Substitutions in a minibinder against lumazine-binding protein

The target is lumazine-binding protein from Bacteroidota: MKTTKEDSLAITQALEDYYFKGIYEGDTDKLRKVLNPGTLLFADIKGQPYFKTLDQYLDGVANRQSPKDSGKPFKGTVISVEVINTIAVAKVHVKMYEFNYDELLSFHKIDNRWMMVNKMFTDVSE

The starting design is a 64-residue minibinder: DPNMTKEEQLARFLELAESYPSEDPEERAEFERLGRALGQLAKRGELSPEDRKAYREVLSQFVA

Predicted complex (target, then binder):
Amino acid sequence: MKTTKEDSLAITQALEDYYFKGIYEGDTDKLRKVLNPGTLLFADIKGQPYFKTLDQYLDGVANRQSPKDSGKPFKGTVISVEVINTIAVAKVHVKMYEFNYDELLSFHKIDNRWMMVNKMFTDVSE
Amino acid sequence: DPNMTKEEQLARFLELAESYPSEDPEERAEFERLGRALGQLAKRGELSPEDRKAYREVLSQFVA
């Protein structure tokens, strides 16, 4: 029987193995292992509204130079994970190039896998 | 830069974005300064709709 601690560890592991590494490597196949089809992305960046579907986001990832290939700074950090039954919210911090993002990532347990269904984020000071 | 118009700032920001990351740390710092300055102009409503759209499109390229 899985506990809330086990669910939190599973979400953290998915963020490390698929989300952060996927962004770092520019690997959209890796990202799709944690990003549910139909995921929406909402943000304000430098005060400007941002909205993308998953496919629009992944097209952007595929069509840019990845952080790994660029040699630019990249670091993803899981701050907290709160789990309620089969839903969860993870708070993460991502440094990418000269940008720092705080992100609230919503998860749903679908077919016994924790999948991200919403990414809400904004740039912050370091 | 105190001598750049907002149109010149945007043009330079777009130029630096196309060549990002510059190997020159001065150009990387300039990109950051222009990004902040353009963000303030946009917040104050001082960019045209077309210029604001161009600025936002560049920002979207740097989304994690």

No experiment stands behind the structures or binding outcomes described here; both are predictions.

Trial 1 changes binder Arg56 to Glu and Ala64 to Phe. Arg56, in helix 3, rests against target Gln48, while the C-terminal Ala64 touches target Val94 and Tyr101 and hydrogen-bonds through its backbone to Tyr57 and Lys119. Relative to the reference (the best design so far, here the start), predicted affinity is lowered. The variant cannot be placed reliably on the target, so crowding by the new ring is only a possibility.

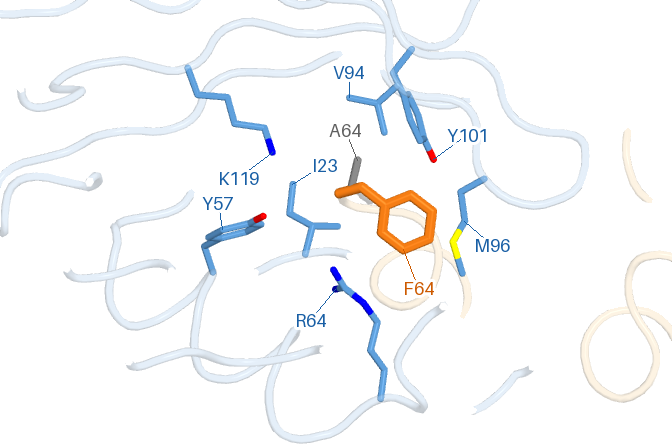
Ala64 to Phe, with the old side chain gray, the new one orange and target residues, including Val94, Tyr101 and Lys119, blue. In every panel, a dashed line is a polar contact in that particular model; the text goes by what most predictions agree on, which may be fewer bonds.

Trial 2 changes binder Arg36 to Lys in helix 2 and Tyr55 to Arg in helix 3. Arg36 grazes target Lys46, and Tyr55 lies against target Gln48. In the model, the variant seems to bind less strongly than the reference. No dependable structure emerges, though trading a ring for a positive charge near target Lys46 may be unfavorable.

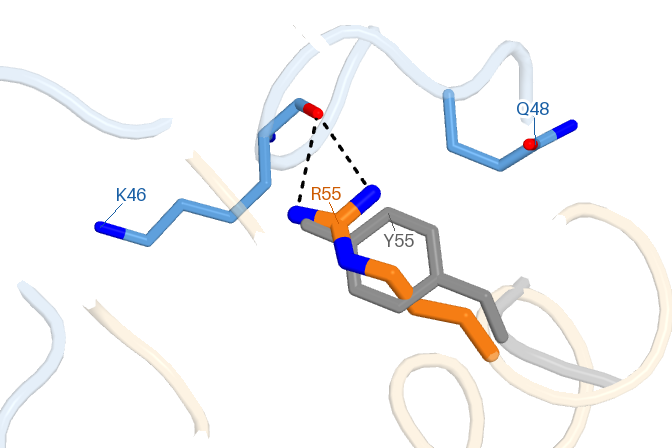
Tyr55 to Arg, beside target Lys46 and Gln48.

Trial 3 changes binder Pro21 to Trp and Phe62 to Lys. Pro21, in a loop, touches target Lys72; Phe62, in helix 3, meets target Tyr97 and Phe99. The pair is predicted to disfavor complex formation, and the start remains the reference. The binding geometry is uncertain, but lysine is plausibly a poor partner for two aromatic rings.

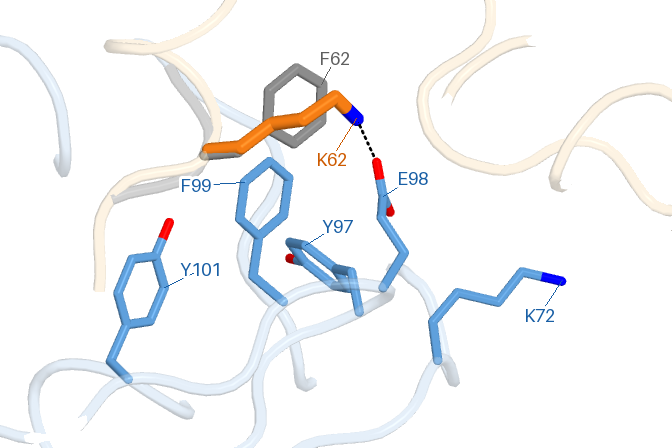
Phe62 to Lys, near target Tyr97, Phe99 and Tyr101.

Trial 4 changes binder Tyr55 to Phe, next to target Gln48, and Ala64 to Ser, next to target Val94 and Tyr101. The computed result is probably a better binder, and it becomes the reference. Phe55 reaches target Lys46 as well as Gln48, and Ser64 keeps alanine's contacts while adding a hydrogen bond to target Glu103. A small hydroxyl-bearing side chain seems to suit this site, although either substitution could supply the gain.

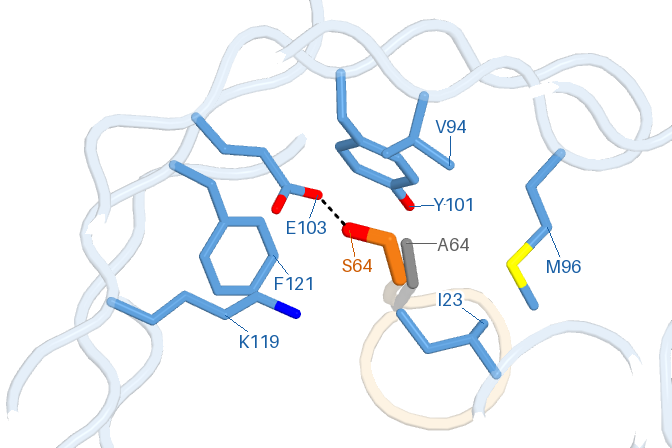
Ala64 to Ser, among target Val94, Tyr101, Glu103 and Lys119.

Trial 5 changes binder Leu59 to Met and Ser64 to His. Leu59, in helix 3, sits among target Ile45, Lys46, Gln48 and Phe99, and Ser64 bonds to target Glu103. Predicted affinity goes down. The binder docks differently: Met59 touches target Arg64 instead, and His64 bonds to target Tyr101 rather than Glu103. One or both replacements may fit the original arrangement poorly.

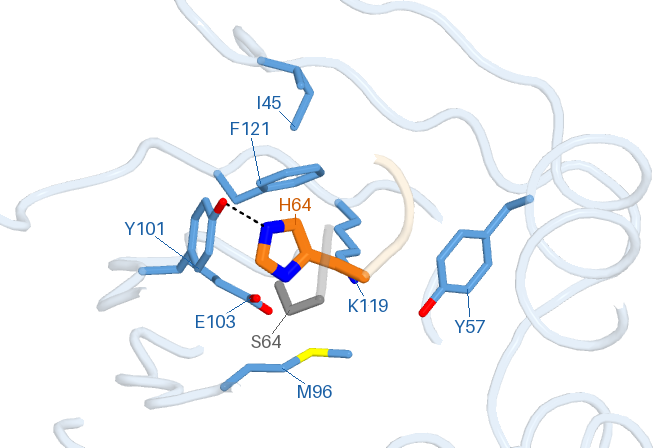
Ser64 to His, among target Ile45, Tyr101, Glu103 and Phe121.

Trial 6 changes binder Gly35 to Leu in helix 2, where glycine only brushes target Lys46. The substitution keeps modelled affinity about the same and is not retained. Leu35 contacts target Lys46 and Phe99, but binder Phe31 leaves that ring and binder Arg28 loses its salt bridge to target Glu98. The gains and losses may cancel.

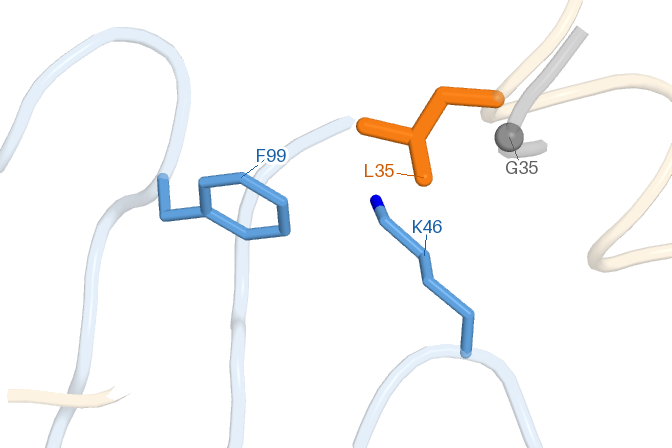
Gly35 to Leu, beside target Lys46 and Phe99.

Trial 7 changes binder Arg52 to Gln in helix 3, where arginine now makes only marginal contact with target Gln48. Predicted affinity is neither clearly raised nor lowered, so the reference stands. Binder Gln52 and Arg56 both gain hydrogen bonds to target Gln48, which perhaps merely replace bonds to water.

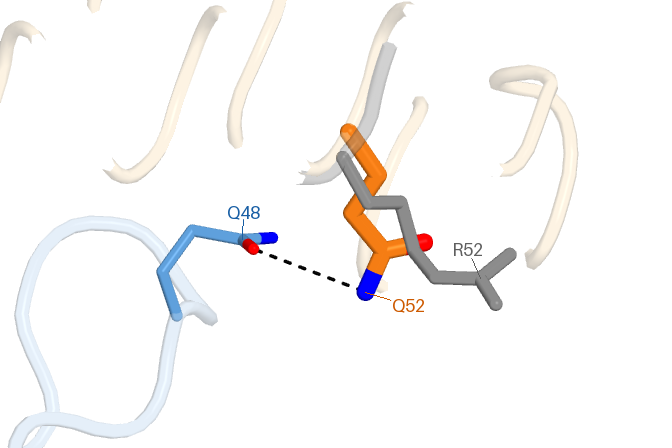
Arg52 to Gln, beside target Gln48.

Trial 8 changes binder Arg28 to Ala and Val63 to Ala. Arg28, in helix 2, pairs with target Glu98 but lies near the positive Lys72; Val63, in the tail, touches target Ile45, Tyr50, Tyr57 and Phe121. The variant is predicted to bind more strongly and becomes the reference. Ala28 still touches target Glu98, binder Ser22 gains a backbone hydrogen bond to target Lys72, and Ala63 retains target Tyr50 and Phe121. Relief of charge repulsion or an easier fit for the tail could be responsible.

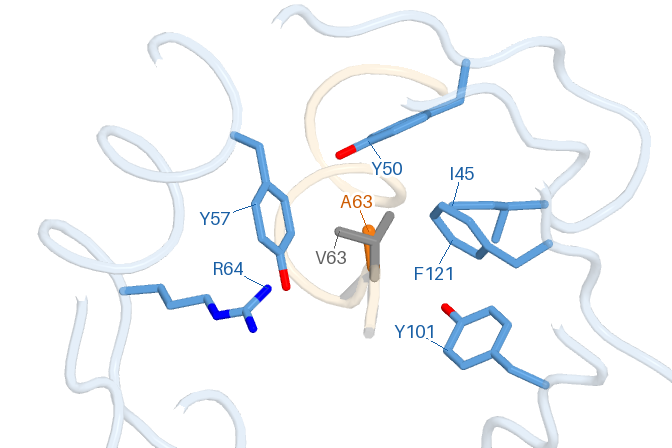
Val63 to Ala, among target Ile45, Tyr50, Tyr57 and Phe121.

Trial 9 changes binder Phe62 to Leu and Ser64 to Pro. Phe62 contacts target Tyr97 and Phe99, and the Ser64 side chain now bonds to both target Glu103 and Lys119. In the model, the pair seems to disfavor complex formation. Leu62 no longer reaches target Tyr97, and Pro64 keeps the backbone bonds but lacks the hydroxyl. Either loss could weaken the interface.

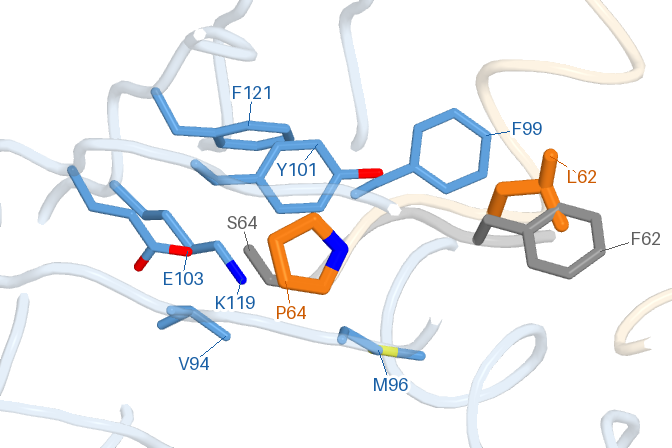
Ser64 to Pro and Phe62 to Leu, near target Phe99, Tyr101, Glu103 and Lys119.

Trial 10 changes binder Asp1 to Ser and Ala28 to Asp. The N-terminal Asp1 has no persistent target contact, and Ala28 touches target Glu98. The prediction marks this as probably a better binder, and both substitutions are carried forward. Ser1 also lacks a steady partner, Asp28 grazes target Lys72, and binder Pro21 and Glu32 gain contact with target Tyr97 and Glu98, respectively. Negative charge near target Lys72 may help, but its effect is not isolated.

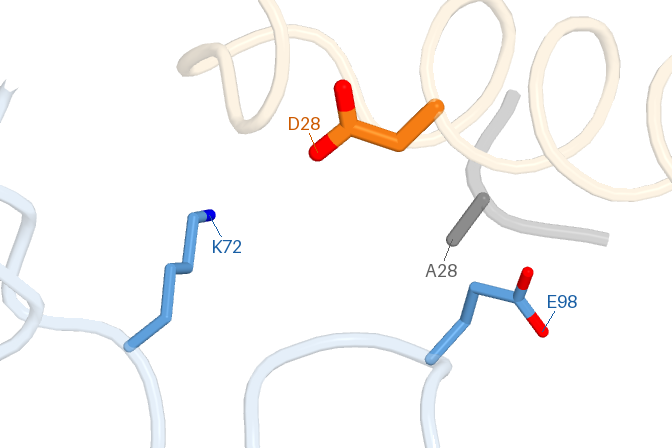
Ala28 to Asp, near target Lys72 and Glu98.

Trial 11 changes binder Gly35 to Leu in the new reference, where glycine still skims target Lys46. Predicted affinity stays about the same, and glycine is kept. Leu35 again meets target Lys46 and Phe99, while binder Tyr20 and Ser22 lose their hydrogen bonds to the target. The added bulk again appears to cost contacts elsewhere.

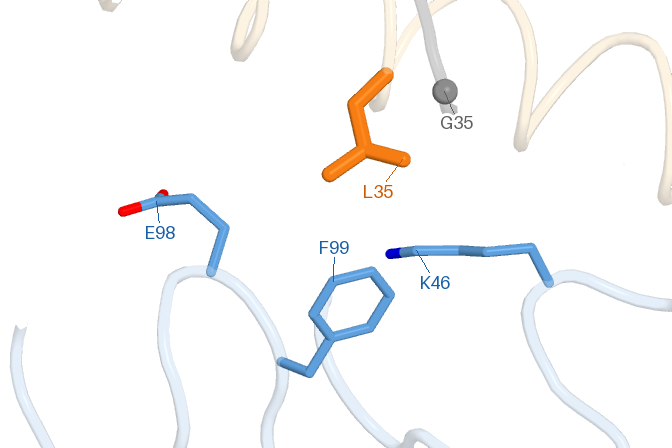
Gly35 to Leu, near target Lys46, Glu98 and Phe99.

Trial 12 changes binder Gly39 to Ala, one turn further along helix 2 and also just within reach of target Lys46. This substitution raises computed affinity and enters the reference. Ala39 settles against target Lys46 with no other contact changing. The methyl group probably fills a small gap, and alanine may also stabilize the helix.

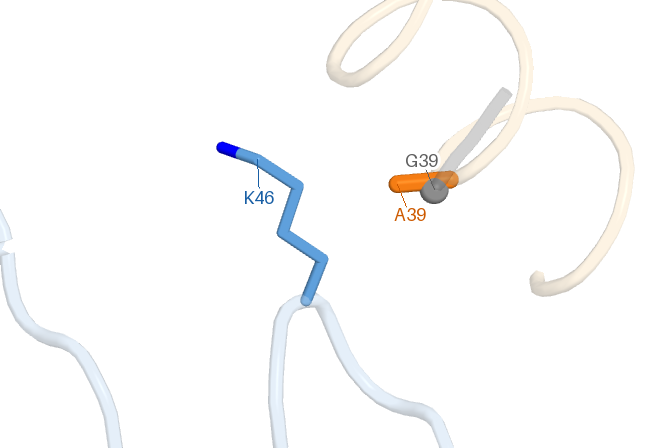
Gly39 to Ala, beside target Lys46.

Trial 13 changes binder Ser64 to Met, replacing the hydroxyl that bonds to target Glu103 and Lys119. Relative to the reference, predicted affinity is lowered. Met64 preserves the backbone bonds and adds contacts with target Ile23, Phe74 and Met96, but the side-chain hydrogen bonds disappear. Because this substitution is made alone, it suggests that those polar bonds are worth more here than extra hydrophobic packing.

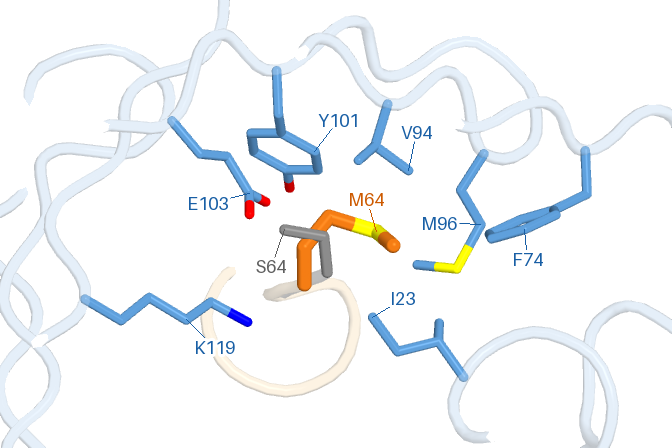
Ser64 to Met, among target Ile23, Phe74, Met96, Glu103 and Lys119.

Trial 14 changes binder Pro21 to Ile and Arg56 to Val. Pro21 lies against target Lys72 and Tyr97, and Arg56 against target Gln48 and Pro49. The modelled variant seems to bind far less strongly than the reference. Ile21 contacts target Gln65 instead, Val56 loses target Pro49, and binder Ser64 loses its side-chain bond to target Lys119. Proline may hold the loop in shape, and valine is a poor helix former, so both substitutions could contribute.

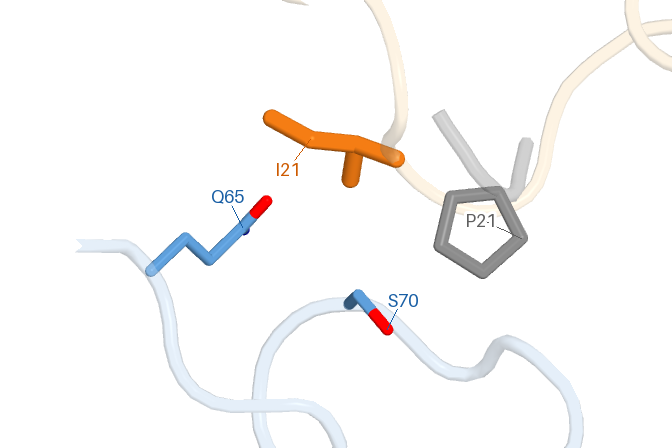
Pro21 to Ile, near target Gln65 and Ser70, with the old binder superimposed on the new pose.

Trial 15 changes binder Pro21 to Gln, at the contact with target Lys72 and Tyr97, and Arg36 to Met, at the fringe of target Lys46. The pair is expected to disfavor complex formation. Met36 remains peripheral, Gln21 only skims target Gln65, Ser70 and Lys72, and binder Ser64 again loses a bond to target Lys119. This fits a role for proline, whose loss a new salt bridge from binder Asp28 to target Lys72 apparently cannot offset.

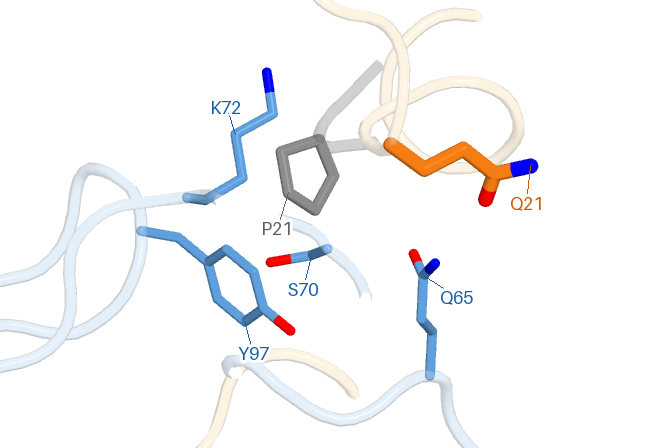
Pro21 to Gln, near target Gln65, Ser70, Lys72 and Tyr97.

Trial 16 changes binder Ala42 to Ile in helix 2 and Phe55 to Asn in helix 3. Ala42 lightly touches target Gln48, and Phe55 rests against it. The prediction indicates a probably worse binder, leaving the reference unchanged. Ile42 presses against target Gln48 and Asn55 hydrogen-bonds to it, so the contacts alone do not explain the decline. Losing the ring may disturb the binder's own packing.

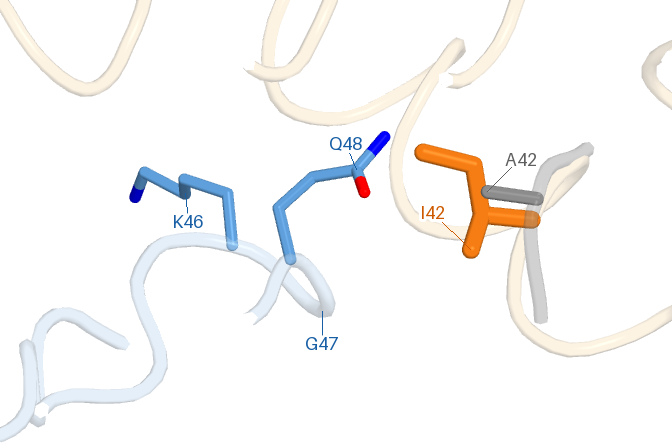
Ala42 to Ile, beside target Lys46, Gly47 and Gln48.

The best design is the reference from trial 12, which carries Ser1, Asp28, Ala39, Phe55, Ala63 and Ser64. It is predicted to bind far better than the start, with a confidently modelled interface.

Its sequence is: SPNMTKEEQLARFLELAESYPSEDPEEDAEFERLGRALAQLAKRGELSPEDRKAFREVLSQFAS

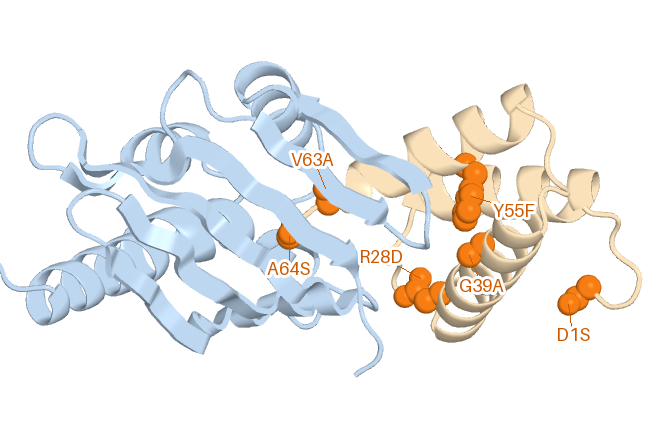
The final complex, with the target pale blue, the binder pale orange and side chains that differ from the start as orange spheres.

Against this target, the predictions favor an interface carried by binder helix 3 and the tail. The preferred design places an aromatic ring at position 55 against target Gln48, leucine at 59 against target Ile45 and Phe99, and phenylalanine at 62 against target Tyr97 and Phe99. Its tail is small, with backbone hydrogen bonds to target Tyr57, Arg64 and Lys119: alanine suffices at binder position 63, and serine at 64 supplies a hydroxyl for target Glu103 and Lys119. Support comes from proline at 21 and aspartate rather than arginine at 28, both near target Lys72, and from alanine at 39 against target Lys46.

The predictions argue against bulky residues or proline at binder position 64, and against replacing Pro21, Arg56, Leu59 or the rings at 55 and 62. Leucine at 35 and glutamine at 52 add contacts without computed benefit. Only the preferences for Ala39 over glycine and Ser64 over methionine rest on single substitutions; the others are inferred from paired changes.